# Designing a nanobody against a DUF892 family protein

The target is a DUF892 family protein from Alphaproteobacteria.

Target sequence: MTDLEDRLERFETLTAECELITQLATDSTKREFYLKLAEQCRQLAVDLRQEIATKADATKTAATKAAA

Starting nanobody, numbered sequentially like the target: QVQLVESGGGSVQAGGSLRLSCAASGNTLRNYVVGWFRQAPGKEREGVAALIVRFSITYYADSVKGRFTVSLDNAKNTVYLQMNSLKPEDTALYYCAALRLEDAGLVDDPDGYDYWGQGTQVTVSA

Co-folded model of the target and the binder:
């Protein structure tokens, strides 16, 4: 498990927590705040997932070239 | 690790303004939540404002909303709390605090923050 994978897991957890707080909040100020945070953390998790996938593909490609 | 130093506290009359600074060293604040807290004599420490530095998302307690503004100077790695229309009930020791964004929970809960400044006193006279 890489550092990027650890961070992804933490941000996925944070996203889920923020979404839950948003759903349960009775205070509109807290609801709006956590909705914004959830949206940003969700996008950051998407970006991290893509970065992990890109690095996995690059490693696979580099290993294939070295073996060739 | 980040170290925080507050400054800018002082005495003002009601209706006045002060700007507090929270200068950070040891790490950039980019991946941190910065919270402002205050503690009045005989009261528990309470959350005043927070900034999610990476996303520029701000939170304000209802008691200060519209009067206090949090901001960042990225070049100085410093967060400010602009306090306008100050009231005697704003009198307190003010702290800045930080935690890593991925470890965030309730941003107004002081127990969630790992790094703390020593505090700066704000006194507002009637």
């Amino acid at each position: 498990m890489t550092d990027l994978e650890d961070r992804l897991e933490r941000f996925e957890t944070l996203t889920a927590e923020c979404e839950l707080i948003t759903q349960l909040a009775t205070d509109s100020t807290k609801r709006e705040f956590y909705l914004k945070l959830a949206e940003q953390c969700r996008q950051l998790a998407v970006d991290l997932r893509q970065e992990i996938a890109t690095k996995a593909d690059a490693t696979k490609t580099a290993a294939t070239k070295a073996a060739a | 690790q980040v170290q925080l130093v507050e400054s800018g506290g002082g005495s003002v009359q009601a209706g006045g303004s002060l700007r507090l600074s929270c200068a950070a060293s040891g790490n950039t604040l980019r991946n941190y939540v910065v919270g402002w807290f205050r503690q009045a004599p005989g009261k528990e420490r309470e959350g005043v404002a927070a900034l999610i530095v990476r996303f520029s998302i701000t939170y304000y307690a209802d008691s200060v909303k519209g009067r206090f503004t949090v901001s960042l100077d990225n070049a100085k790695n410093t967060v400010y709390l602009q306090m306008n229309s100050l009231k005697p009930e704003d009198t307190a020791l003010y702290y800045c605090a930080a935690l890593r964004l991925e470890d965030a929970g309730l941003v107004d809960d002081p127990d969630g923050y790992d790094y703390w400044g020593q505090g700066t006193q704000v006194t507002v006279s009637a």

Every structure and binding outcome described here is a computational prediction, not a measurement.

## CDR2 and its neighbors in CDR3

The first variant combines R54Y and F55N in the binder's CDR2. R54 rests against target L44, close to the like charge of target R7, while F55 lies against target L37, Q40 and L44. Predicted binding is greatly reduced, and the starting design remains the baseline. The variant has no reliable docked position, so there are no new contacts to read. A small polar asparagine is probably a poor cover for two leucines, although R54Y may contribute too.

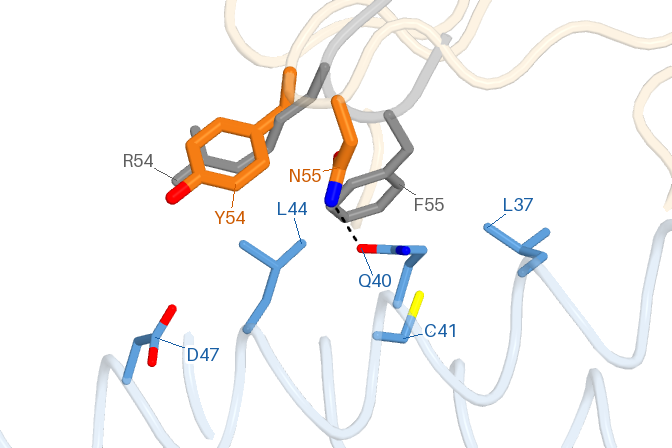
R54Y and F55N near target L37, Q40, C41, L44 and D47, with old side chains in gray, new ones in orange and target residues in blue. The close-ups each come from a single predicted structure, whose polar contacts are dashed; some don't hold up in repeat predictions, and the text doesn't count them.

Next come I57V in CDR2 and V107S in CDR3. Binder I57 contacts target F33 and K36, and binder V107 touches F33 while its backbone hydrogen-bonds to target Y34. The modelled interaction gets much weaker, with no dependable placement of the nanobody. Both mutations remove nonpolar surface beside F33, which may explain the loss.

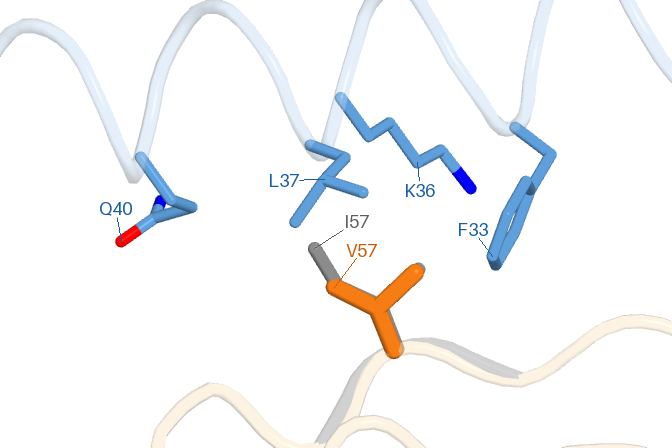
I57V beside target F33, K36, L37 and Q40, with the variant laid onto the baseline's pose.

F55N now appears with D103N. Binder F55 covers the target's L37/L44 patch, whereas D103 in CDR3 only grazes target R10. The pair is predicted to diminish binding, and the binding mode becomes uncertain. F55N is the likelier cause because it replaces much more contact, but the two effects cannot be separated.

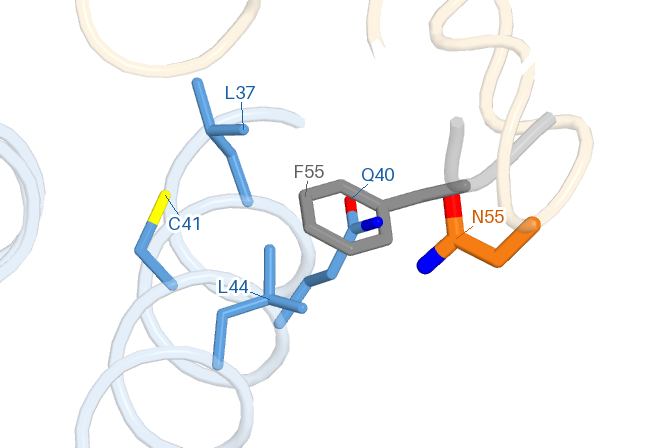
F55N with target L37, Q40, C41 and L44.

F55Y on its own adds just a hydroxyl to the binder ring that meets target L37, Q40 and L44. This is predicted to destabilize the complex severely, leaving no trustworthy pose. With only one mutation, the effect belongs to position 55. Aromaticity is apparently not enough: the hydroxyl may not fit, or may be buried without a hydrogen-bond partner.

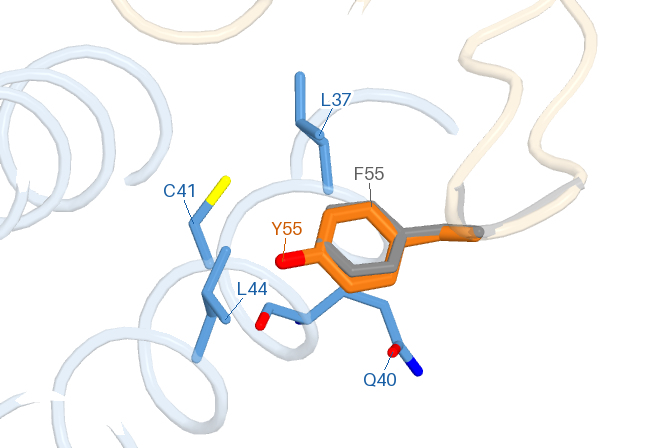
F55Y among target L37, Q40, C41 and L44, with the variant superimposed on the baseline's pose.

The next variant pairs R54K with L101I. Binder R54 sits by target L44 and R7, and L101 in CDR3 contacts target F11 and L14. Predicted binding is reduced, and no clear docking emerges. Lysine retains the positive charge that could repel R7, while isoleucine branches closer to the backbone than leucine and may fit the hydrophobic surface less well.

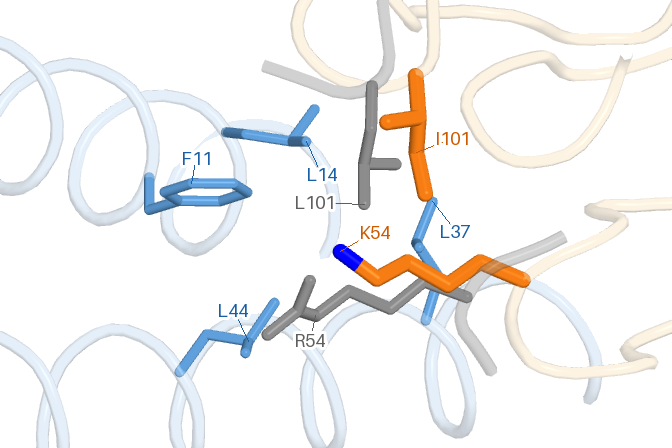
R54K and L101I with target F11, L14, L37 and L44.

E102S and V107H both alter CDR3. Binder E102 touches target R10 and F11 and forms a salt bridge with R10, and V107 sits against target F33 and bonds to Y34 through its backbone. The modelled interaction gets weaker, and its geometry is unresolved. Serine gives up both charge and contact area, and histidine puts a larger, more polar group beside F33. Either could be responsible.

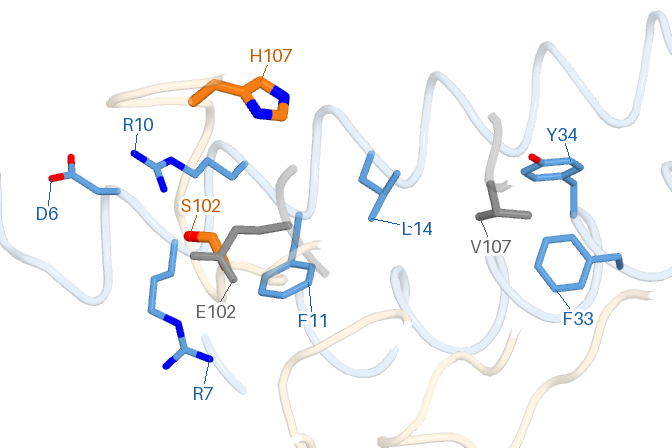
E102S and V107H near target R7, R10, F11, L14, F33 and Y34, overlaid on the baseline's pose.

Back in CDR2, I52A shortens a side chain that contacts target F33 and L37, and R54M replaces the arginine by target L44 and R7. Predicted binding is improved, and this variant becomes the baseline. Binder A52 still touches F33, I57 picks up the contact with L37, and M54 only brushes L44. A hydrogen bond from framework K65 to target T29 disappears.

Methionine keeps a long, flexible side chain without the charge, so relief of repulsion from R7 is a plausible explanation. The smaller alanine may also let the loop settle differently. Neither mutation is tested alone.

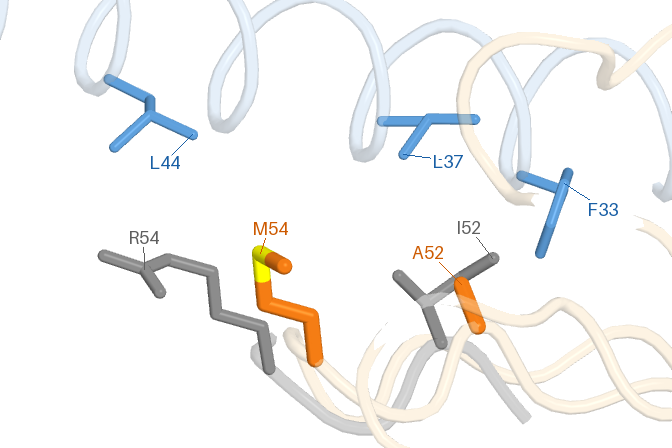
I52A and R54M with target F33, L37 and L44.

## The edges and center of the contact surface

R100L removes another positive charge from the binder, this one in CDR3 near target R10. Predicted binding is essentially unchanged, and the baseline keeps R100. The leucine makes no consistent contact with the target. This position seems too peripheral for either the repulsion or the added hydrophobicity to matter much.

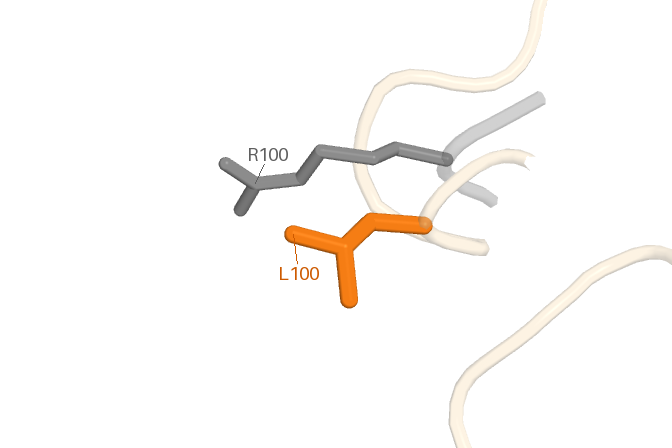
R100L, with no target residue close enough to be drawn.

F55Q and E102Y come next. In the current baseline, binder F55 contacts target L37 and Q40, and E102 lies against target R10 and makes a salt bridge to it. The combination is predicted to diminish binding sharply, and the nanobody finds no well-defined position. A polar amide at 55 is again suspect, although the bulky tyrosine at 102 could add to the damage.

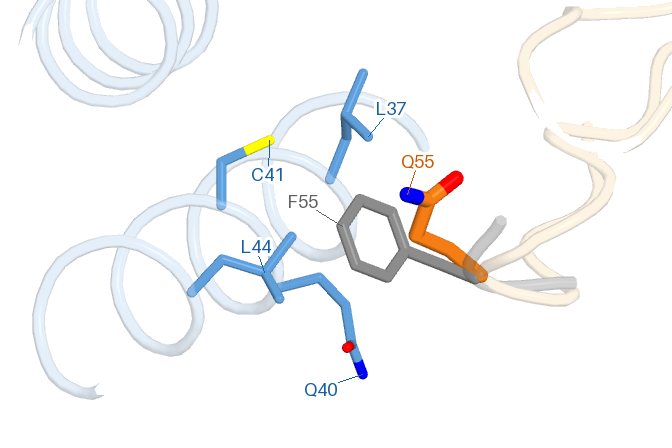
F55Q beside target L37, Q40, C41 and L44.

Another variant introduces I57R and V107F. Binder I57 now spans target F33, K36, L37 and Q40, while V107 contacts F33 and Y34 and retains its backbone bond to Y34. The modelled interaction gets far weaker, with no credible pose. Arginine would bring a positive charge to a largely nonpolar spot next to K36, and phenylalanine may be too large for the space beside the target's two rings.

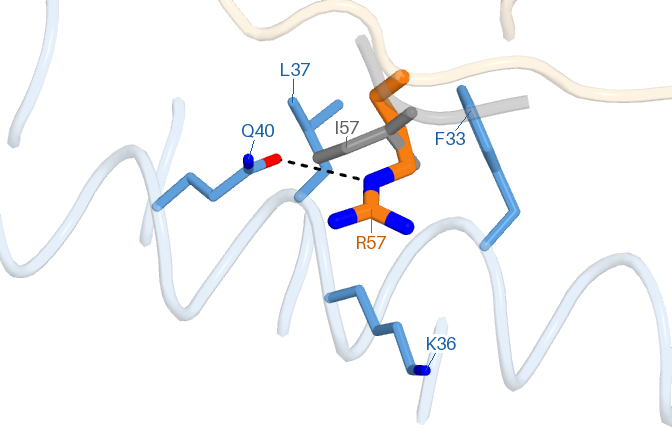
I57R with target F33, K36, L37 and Q40.

F55Y returns, accompanied by L101Q. The original binder residues both touch target L37, with F55 also meeting Q40 and L101 also meeting F11 and L14. Predicted binding is strongly reduced, and the docking is unreliable. F55Y was already damaging alone in the starting design, so this says little about glutamine at 101, even though its neighbors would all be hydrophobic.

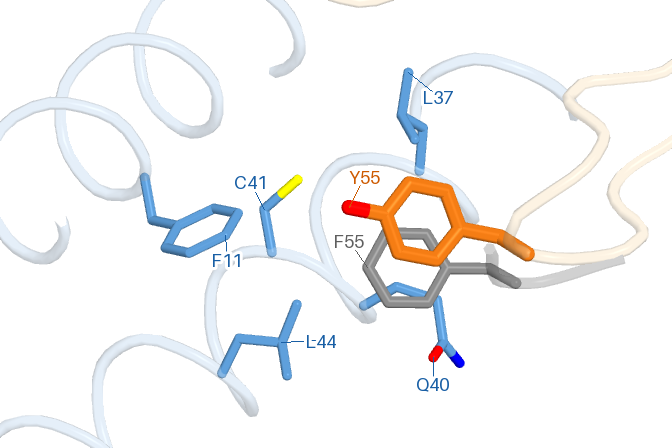
F55Y surrounded by target F11, L37, Q40, C41 and L44.

Y59F and G105W affect different loops. Binder Y59 in CDR2 lies along target T29, K30 and F33, and G105 in CDR3 makes a backbone hydrogen bond to target Y34. The modelled interaction stays about as strong, and neither mutation is carried forward.

F59 keeps the same neighbors, suggesting that the ring matters more than the hydroxyl. W105 preserves the backbone bond and reaches target E17 and I21. Hydrogen bonds also appear from binder D62 to target T29 and from the backbone of binder A104 to Y34. The contacts do not explain why these additions bring no net gain.

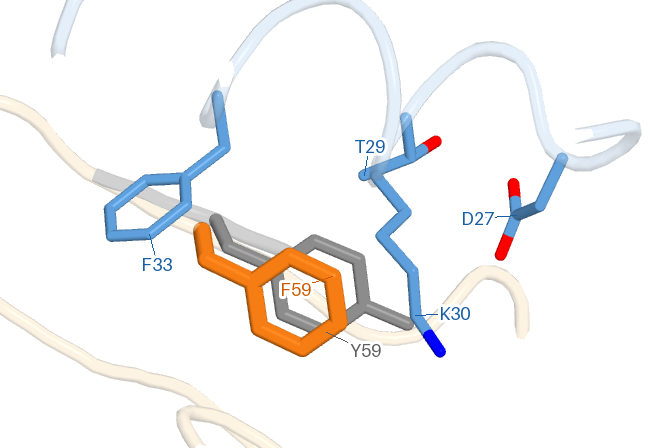
Y59F next to target D27, T29, K30 and F33.

I57E is combined with D108W. Binder I57 covers target F33, K36, L37 and Q40, and D108 in CDR3 rests against target K30 and forms a salt bridge with it. These mutations are predicted to destabilize the complex heavily, and no convincing arrangement remains. Glutamate could in principle pair with K36, but it would also place a charge against F33 and L37. Tryptophan, meanwhile, cannot maintain the salt bridge.

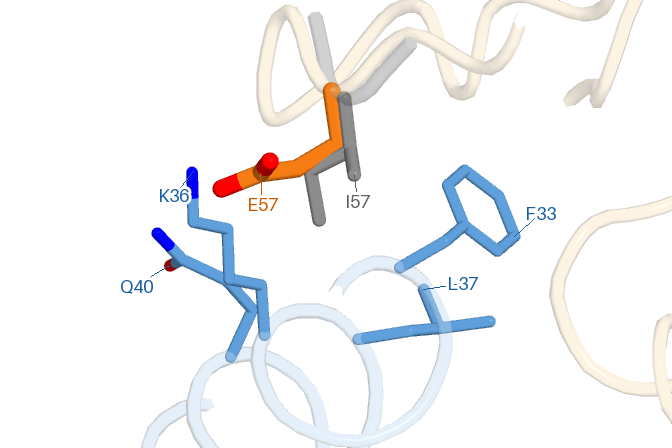
I57E with target F33, K36, L37 and Q40.

F55V and L101N revisit the binder residues on either side of target L37, where F55 also contacts Q40 and L101 also contacts F11 and L14. Predicted binding is reduced by a wide margin, and the pose is undetermined. Valine is hydrophobic but probably too short to stand in for the ring, and asparagine is a poor chemical match for the surface under 101.

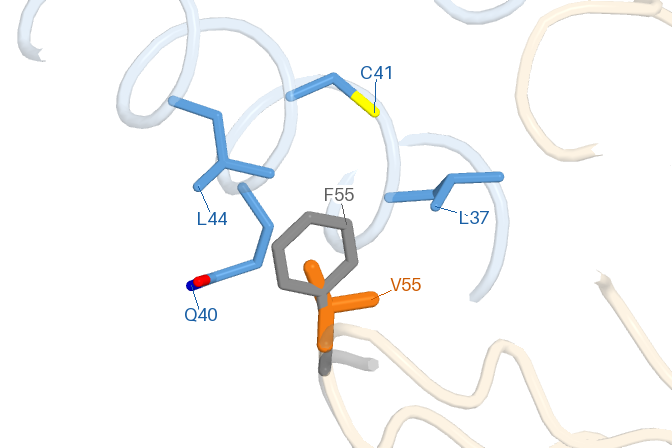
F55V near target L37, Q40, C41 and L44.

## CDR3 and the hydrophobic face of the helices

A104F and D111G both fall in CDR3. Binder A104 makes only glancing contact with target L14 and E17, and D111 has no lasting contact with the target. The pair is predicted to boost binding and becomes the new baseline.

F104 nestles against target L14, F33, Y34 and L37, while G111 still makes no steady contact. Elsewhere, binder D103 gains a salt bridge to target R10, R100 is no longer close to R10, and A52 loses touch with F33. The ring probably fills hydrophobic space that alanine left empty, though an effect of G111 on loop shape or overall charge cannot be excluded.

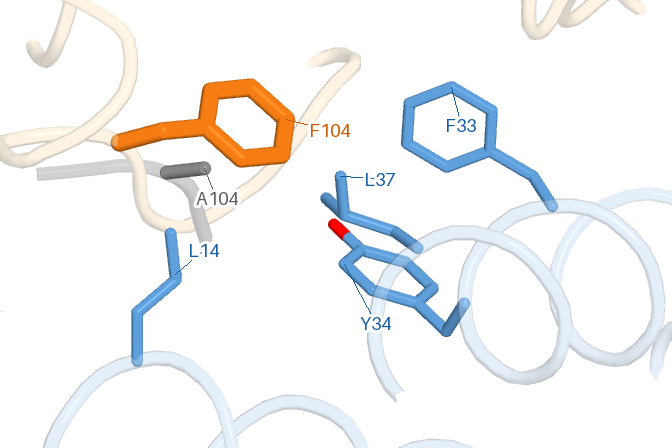
A104F with target L14, F33, Y34 and L37.

E102T is a single mutation. In this baseline, binder E102 touches target R10 and F11, and its salt bridge goes to target R7. The modelled interaction gets stronger, so T102 joins the baseline.

Threonine keeps the R10 and F11 contacts without the salt bridge, and the D103 bridge to R10 goes too. The surrounding contacts shift: binder A52 regains F33, M54 reaches F11 and L101 regains L37, while F104 loses F33 and L37. A compact, neutral residue may let the loops seat better around F11. Exposed salt bridges often contribute little because water competes for both charges, which could be why these are dispensable.

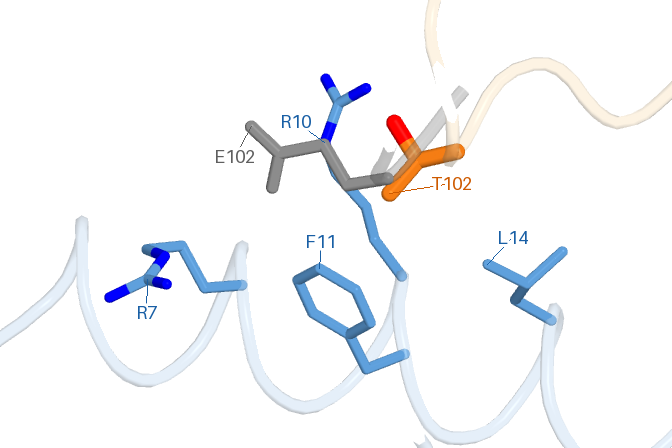
E102T beside target R7, R10, F11 and L14.

F55A and I57Y redistribute bulk within CDR2. Binder F55 now contacts target L37, Q40, C41 and L44, and I57 contacts F33, K36, L37 and Q40. Predicted binding is drastically reduced, with no settled position for the nanobody. Alanine probably leaves the phenylalanine's site empty, and a larger residue at 57 does not make up for it and may itself crowd the helix.

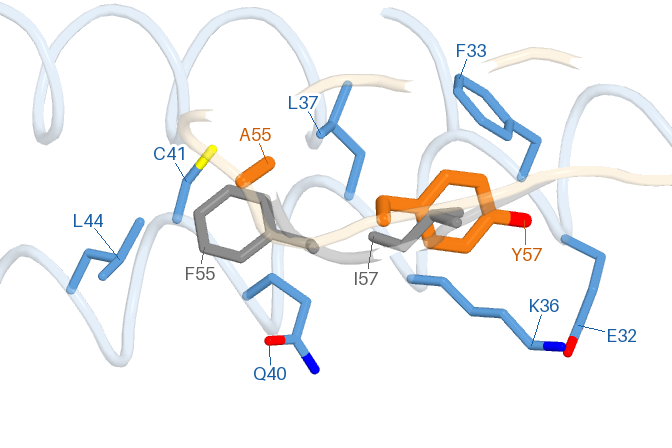
F55A and I57Y along target F33, K36, L37, Q40, C41 and L44.

L101V and T102I change adjacent CDR3 residues. Binder L101 reaches target F11, L14 and L37, and T102 touches R10 and F11. This variant is predicted to destabilize the complex and is not kept. V101 retains only F11, I102 has the same neighbors as threonine, and binder M54 loses F11. The valine's shorter reach is the most likely cause, though T102I is not tested separately.

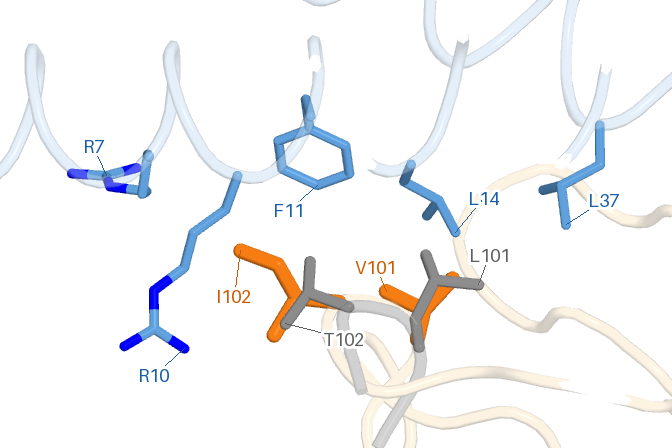
L101V and T102I with target R7, R10, F11, L14 and L37.

## What this target wants from a binder

The best design overall carries I52A, R54M, E102T, A104F and D111G. Its predicted binding is greatly improved over the start, and the modelled interface is moderately confident.

Final sequence: QVQLVESGGGSVQAGGSLRLSCAASGNTLRNYVVGWFRQAPGKEREGVAALAVMFSITYYADSVKGRFTVSLDNAKNTVYLQMNSLKPEDTALYYCAALRLTDFGLVDDPGGYDYWGQGTQVTVSA

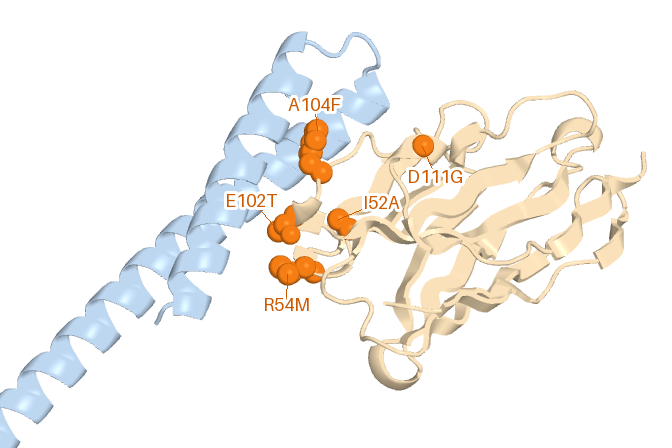
The whole final complex, with the target in pale blue, the binder in pale orange and side chains that differ from the start as orange spheres.

The predictions favor close hydrophobic coverage of the helical face formed by target F11, L14, I21, F33, Y34, L37 and L44. The clearest preference is for phenylalanine at binder position 55, against target L37, Q40, C41 and L44. Every variant that replaces it has weaker predicted binding, including tyrosine alone.

The models also favor isoleucine at binder 57 over target F33 and L37, leucine at 101 reaching F11, L14 and L37, and valine at 107 beside F33 and Y34. That evidence is less direct, since these positions only change in pairs. The final model also retains the binder's backbone bonds from G105 and V107 to target Y34, L106 against I21, the ring of Y59 along T29, K30 and F33, and the salt bridge from D108 to K30.

The predicted gains come with a small residue at binder 52, neutral methionine at 54, threonine at 102, and phenylalanine at 104 together with glycine at 111. In the final model, F104 lies against target L14, E17, I21 and Y34. Only the threonine's benefit is isolated.

The predictions argue against putting polar or charged groups at binder 55, 57, 101 and 107, or changing the size and branching of those side chains. They give little reason to add hydrophobic bulk at 100 or 105, or to protect a salt bridge at 102, where a compact neutral side chain is favored.